# An antibody Fv against a PepSY domain

The binder covers a patch of helix, strands and loops on a PepSY domain-containing protein from Alphaproteobacteria.

Target sequence: MRNVLIAAAALGLLATPTMVQAQDPVTEEQAISIAERHGMVRLKDVDREDYGWEVEGWTADGREIEVEINHDGTVREIDIDDD

Starting antibody Fv: VH: QVQLVQSGAEVKKPGSSVKVSCKASGGDFRYSSYGWVRQAPGQGLEWVGSVFPIIGKVNYARKFQGRVTITADKSSNIAYMELTSLRFEDTAVYYCAREGDDDDDKKKMSPGLFMDVWGQGTTVTVSS VL: QSALTQPPSASGSPGQSVTISCTGTYNDFDDYYYVSWYQQHAGKVPKLMIFEDTNRASGVPDRFSGSKSGNTASLTVSGLQAEDEADYYCSSDDLAQKTTVFGGGTKLTVL

The prefixes H: and L: mark the binder's heavy and light chains, each numbered sequentially, and unprefixed residues belong to the target. All structures and binding effects here are computed, not measured. Each step mutates the running best, initially the starting design.

## CDR-H2 and the surrounding loops

True or false: H:F52P/H:I54F/L:L95F would cost the binder some of its binding. True, predicted binding falls. Neither the start nor this variant, altered in CDR-H2 and CDR-L3, is placed reliably on the target, so contacts cannot explain the loss.

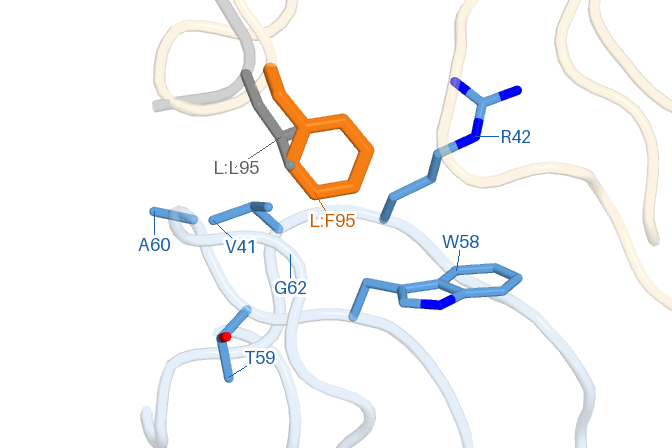
L:L95F near target V41, W58 and A60, with the old side chain gray, the new one orange and target residues blue. Dashes in these pictures mark polar contacts in a single prediction; the text counts only contacts that most of the models share.

Is the binder improved by H:K57R? It appears so: predicted binding rises. A credible complex emerges, with this CDR-H2 arginine forming a salt bridge to E36 on the target's helix. Its broad guanidinium group may engage the carboxylate better than lysine's amine can. This becomes the running best.

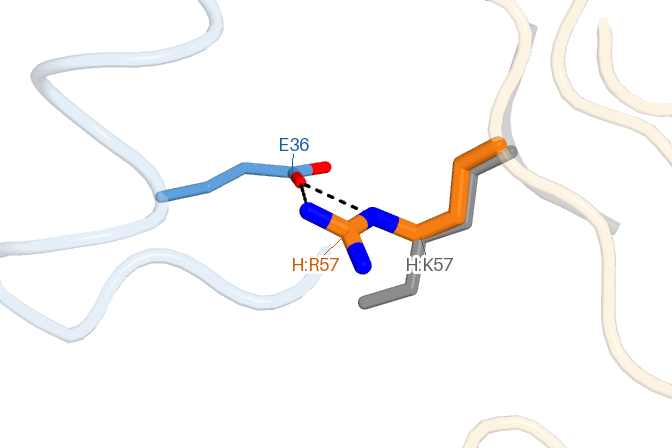
H:K57R beside target E36.

What is the expected outcome of H:Y31F/H:S110F/L:Y32G? Probably much weaker binding. Beforehand, H:Y31 in CDR-H1 hydrogen-bonds to E28 and rests against it, H:S110 in CDR-H3 makes a backbone hydrogen bond with R42, and L:Y32 in CDR-L1 lies against A60 and D61. Afterward the model finds no dependable arrangement, and this step cannot separate the causes.

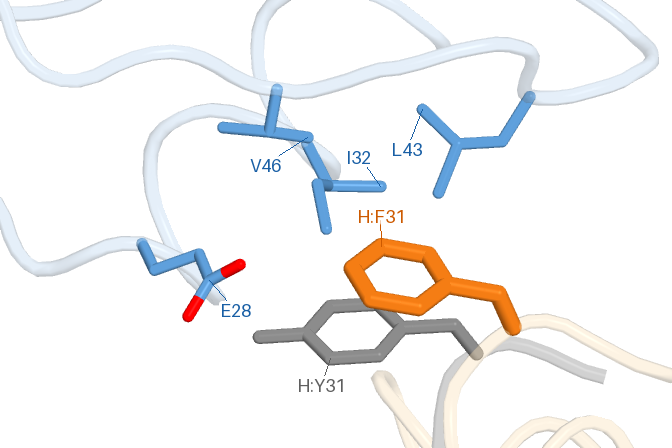
H:Y31F near target E28, I32, L43 and V46.

How does L:K98R change affinity? It is predicted to raise it greatly. The CDR-L3 lysine only leans on V41. Arginine keeps that contact, adds a salt bridge to E36 and hydrogen-bonds to the backbone of M40 and V41, plausibly because guanidinium donates in several directions at once. H:I55 also settles against E29, and H:R57 against E36. The mutation is carried forward.

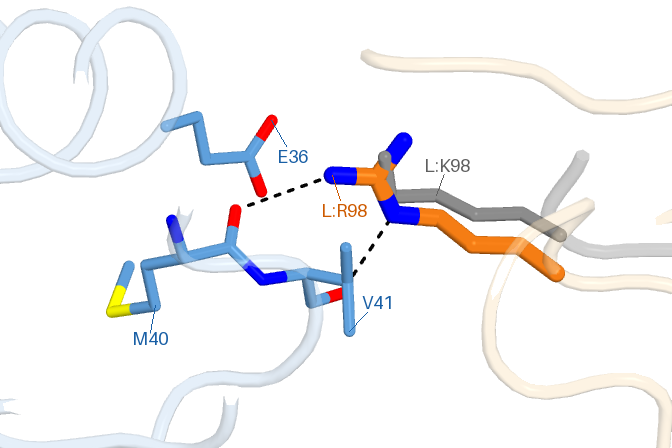
L:K98R with target E36, M40 and V41.

## Along the helix and beside R42

True or false: with H:I54E, the binder no longer binds as well as the running best. True, it is predicted to bind far less well. The CDR-H2 isoleucine sits against E29 and I32, whereas the glutamate variant has no trustworthy placement. Trading a hydrophobic contact for negative charge beside an acidic helix is the likely problem.

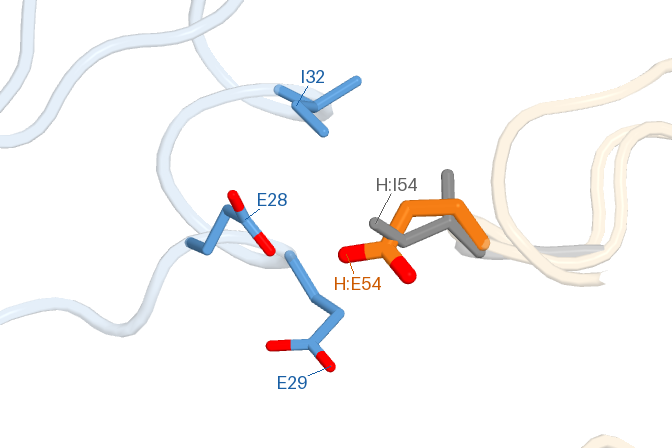
H:I54E, laid onto the earlier design's pose, near target E28, E29 and I32.

True or false: H:R30K/L:D31K/L:D93E would weaken binding. False; the prediction improves, and all three join the running best. In CDR-H1, H:R30 gives up its salt bridge with E28, which lysine only grazes, while H:I54 gains contact with E28. The CDR-L1 and CDR-L3 positions have no lasting target contact before or after. The contacts hardly explain the gain, and no single mutation can claim it.

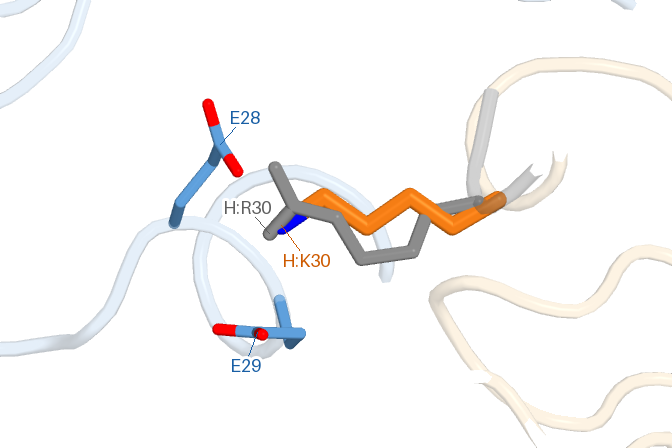
H:R30K near target E28 and E29.

Is the binder improved by H:S33T? It appears not; predicted binding hardly moves. The CDR-H1 serine just brushes R42, on a target strand, and threonine hydrogen-bonds to it. A new hydrogen bond need not help, perhaps because it replaces one with water. Serine stays.

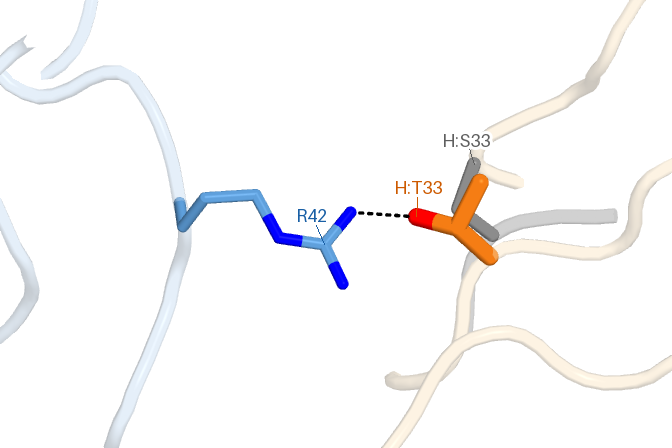
H:S33T beside target R42.

What should we expect from H:Y31F alone? Probably greatly diminished binding. Phenylalanine keeps the ring but lacks the hydroxyl that bonds to E28, and the complex is no longer modelled with confidence. This points to the hydroxyl as important, and suggests this mutation could account for the earlier loss with H:Y31F/H:S110F/L:Y32G.

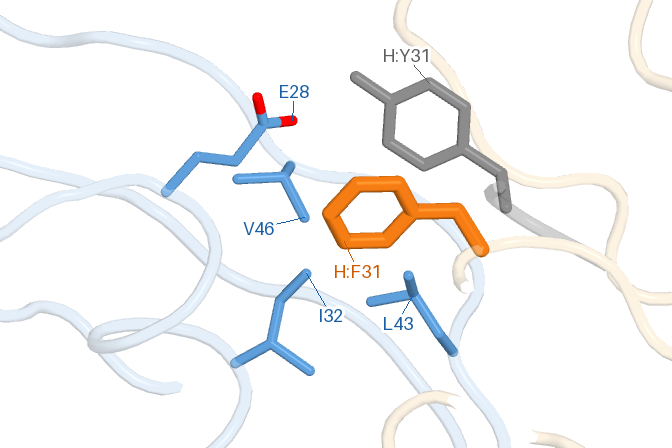
H:Y31F with target E28, I32, L43 and V46.

How does H:R57S change affinity? It probably lowers it sharply. Short, neutral serine scarcely reaches E36, so arginine's salt bridge and packing disappear. H:I54 also loses E28 and H:I55 loses E29, suggesting that the arginine steadies CDR-H2 along the helix.

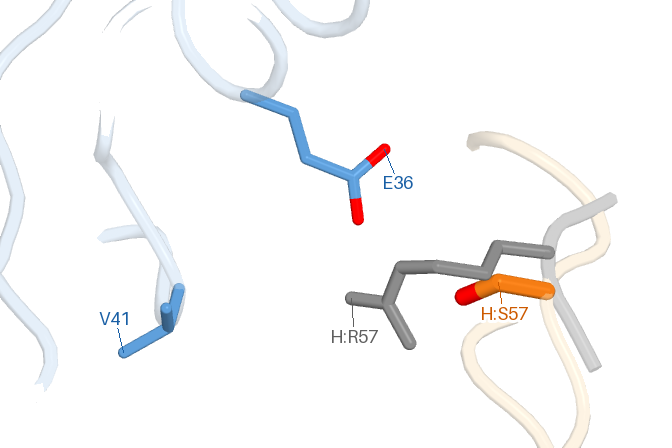
H:R57S near target E36 and V41.

## CDR-H3 and the strands

True or false: H:G112Y leaves the binder binding less well than the running best. False; it is predicted to bind about as well. Glycine's backbone hydrogen bond with R42 goes, as does that of H:E99, and tyrosine makes only glancing contact. Light-chain contacts with A60 and D61 also lapse. In possible compensation, H:P111 packs against R42, L:E93 forms a salt bridge with it, and L:L95 meets V41. Glycine is kept.

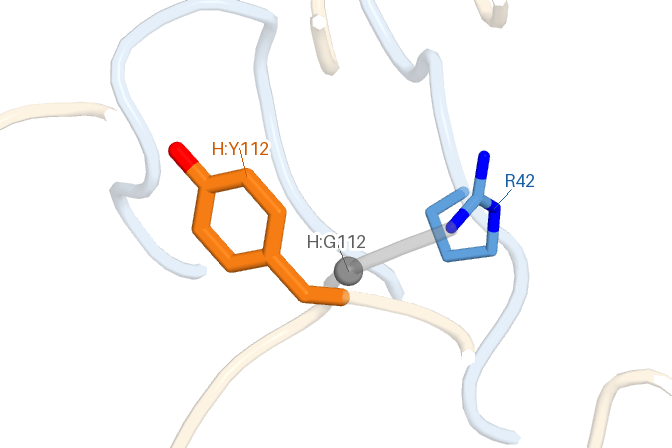
H:G112Y beside target R42.

True or false: H:K107D/H:S110V/H:G112Y, all in CDR-H3, would cost some binding. False; predicted binding is retained, though the running best stands. H:K107 lies against K44 and D45 and forms a salt bridge with D45, while aspartate has no stable contact. H:K106 takes over that bridge, which may cushion the change. Valine, like serine, only skims W58, and tyrosine again loses the bond with R42.

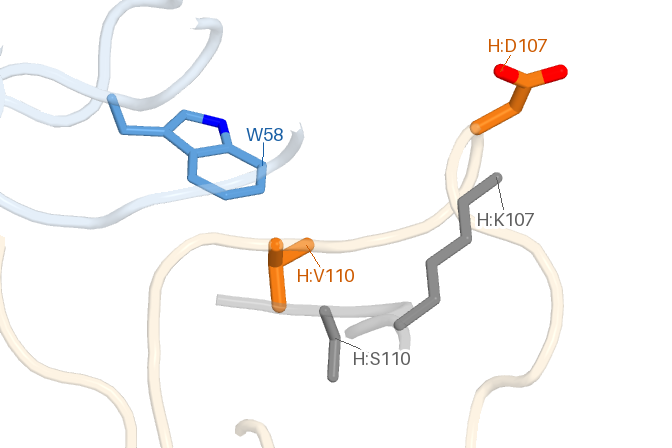
H:K107D/H:S110V near target W58, with the old binder laid onto the new pose.

## The heavy-chain loops across helix and strands

Is the binder improved by H:Y31A? It appears not; predicted binding is far worse. Alanine removes both the ring that lies against E28 and the hydroxyl that bonds to it, and no convincing complex remains. This fits the phenylalanine result.

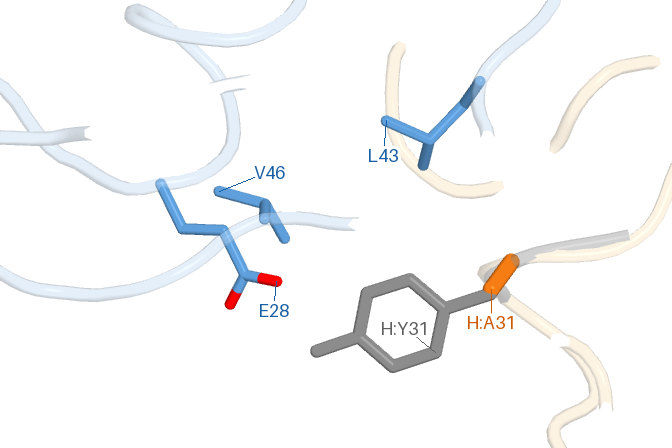
H:Y31A near target E28, L43 and V46.

What is the expected outcome of H:Y31T/H:K107H/H:G112T? Probably a large drop in binding. H:T31 has a hydroxyl but seems too short to hold E28. H:H107 loses K44 and D45, H:T112 loses the bond with R42, and L:R98 lets go of the M40 backbone. Other changes at H:K107 and H:G112 are tolerated, so losing tyrosine is the likeliest cause, though it is not isolated here.

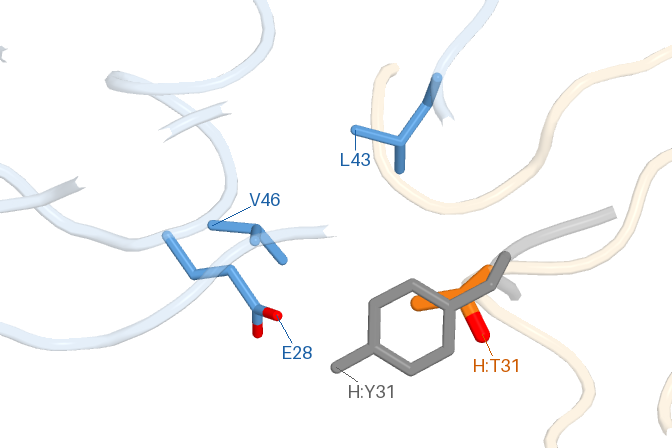
H:Y31T near target E28, L43 and V46.

How does H:R57H change affinity? It probably lowers it a great deal. With the arginine that pairs with E36 gone, the binder's position becomes uncertain. Histidine is shorter and mostly uncharged at neutral pH. Together with serine and the original lysine, it suggests that this site needs arginine's combination of reach, charge and shape.

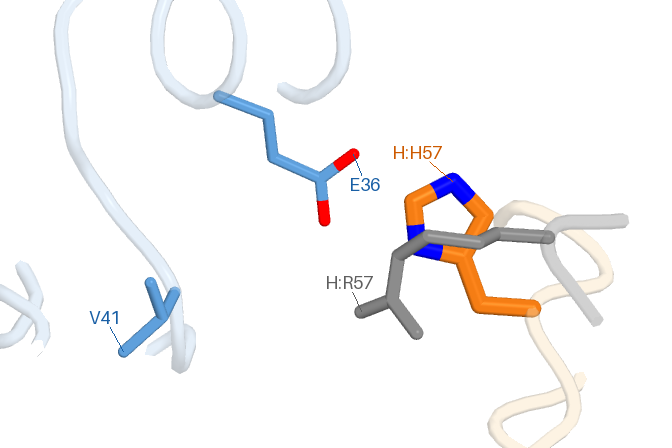
H:R57H near target E36 and V41.

True or false: with H:S33R, the binder falls short of the running best. True, and by a wide predicted margin. Where serine hardly meets R42, arginine presses against it, while H:I54 loses E28 and H:K108 loses W58. Since small, neutral threonine is tolerated, bulk or repulsion between like charges is a plausible cause.

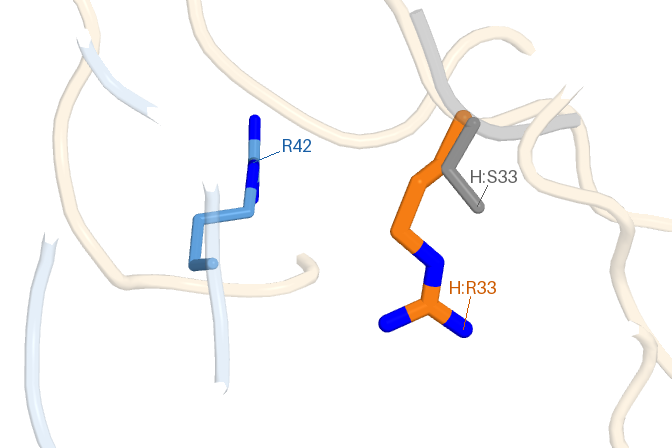
H:S33R beside target R42.

## The CDR3 loops around R42 and W58

True or false: L:L95W would cost the binder some binding. True, the predicted loss is large. The CDR-L3 leucine touches A60, whereas tryptophan spreads across V41, W58, A60 and G62. CDR-H3 contacts shift: H:K108 leaves W58 for K44 and D45, H:K107 stops packing against D45, and H:E99 loses its bond with R42. The big ring may crowd that loop, outweighing its own added contact.

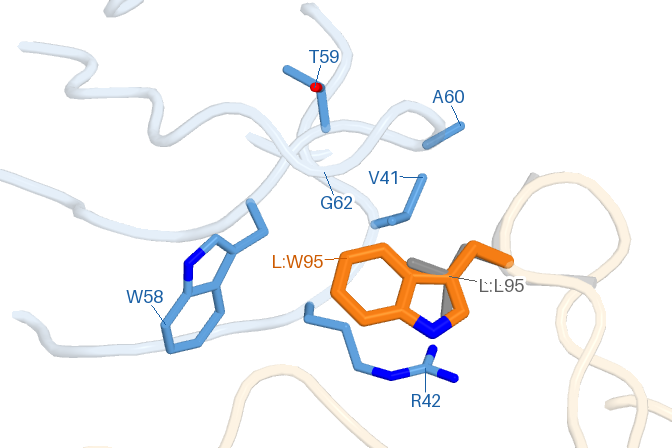
L:L95W among target V41, R42, W58, A60 and G62.

Is the binder improved by H:L113G? It appears not; predicted binding worsens. The CDR-H3 leucine rests on R42, which glycine barely reaches. H:E99 and H:G112 lose their backbone bonds with R42 and H:K108 leaves W58, although L:E93 gains a salt bridge to R42. Leucine probably both covers the arginine and supports the loop's shape.

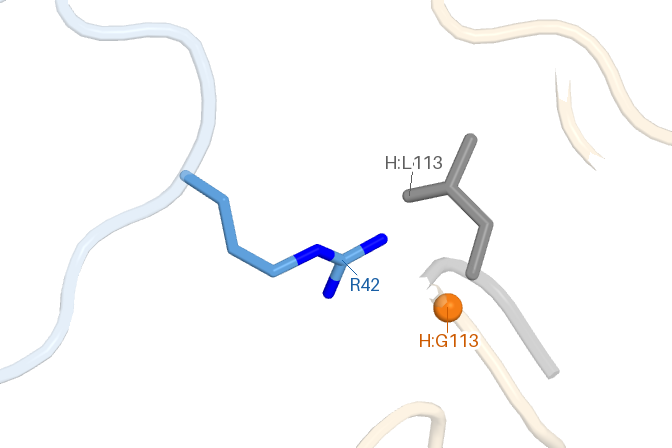
H:L113G beside target R42.

What is the expected outcome of H:P111T? Probably much poorer binding. Proline lies against W58 and makes a backbone hydrogen bond with R42. Threonine keeps the W58 contact, but the bond passes to H:S110, and contacts of H:I54, H:K107 and H:K108 slip. Proline's rigid ring may be what holds CDR-H3 in register.

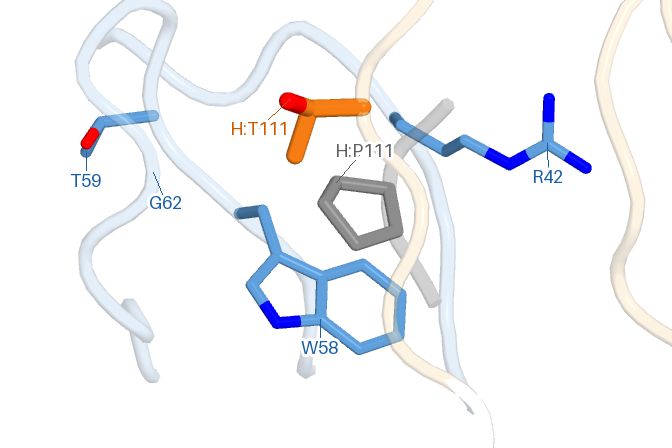
H:P111T near target R42, W58, T59 and G62.

## What this surface asks for

The best design overall carries H:R30K/H:K57R/L:D31K/L:D93E/L:K98R. It has a confidently modelled interface and is predicted to bind far better than the start.

Final sequence: VH: QVQLVQSGAEVKKPGSSVKVSCKASGGDFKYSSYGWVRQAPGQGLEWVGSVFPIIGRVNYARKFQGRVTITADKSSNIAYMELTSLRFEDTAVYYCAREGDDDDDKKKMSPGLFMDVWGQGTTVTVSS VL: QSALTQPPSASGSPGQSVTISCTGTYNDFDKYYYVSWYQQHAGKVPKLMIFEDTNRASGVPDRFSGSKSGNTASLTVSGLQAEDEADYYCSSEDLAQRTTVFGGGTKLTVL

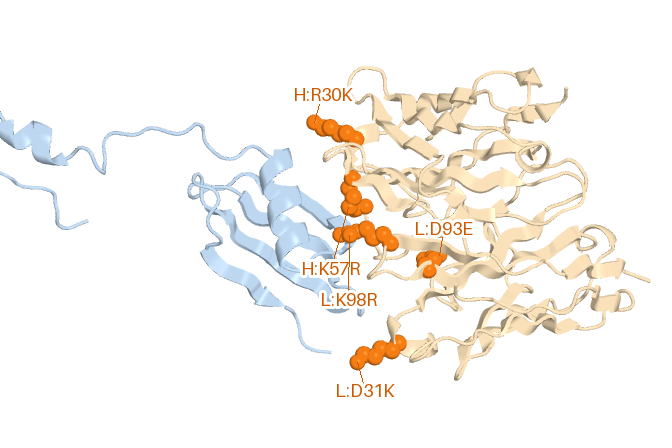
The final complex, with the target pale blue, the binder pale orange and side chains that differ from the start as orange spheres.

Along the acidic helix, the predictions favor arginines at H:57 and L:98 converging on E36, with the latter also bonding to the M40 and V41 backbone. They favor tyrosine at H:31, hydroxyl included, for E28, and a hydrophobic residue such as isoleucine at H:54 against E29 and I32.

Over the strands, they favor proline at H:111 against W58, leucine at H:113 against R42, a small neutral residue at H:33, and leucine at L:95 beside A60. H:107, H:110 and H:112 look more forgiving.

The predictions argue against negative charge at H:54, a bulky positive residue facing R42 from H:33, tryptophan at L:95, and shortening the side chains that reach E28 from H:31 or E36 from H:57. Extra contacts alone do not guarantee better predicted binding.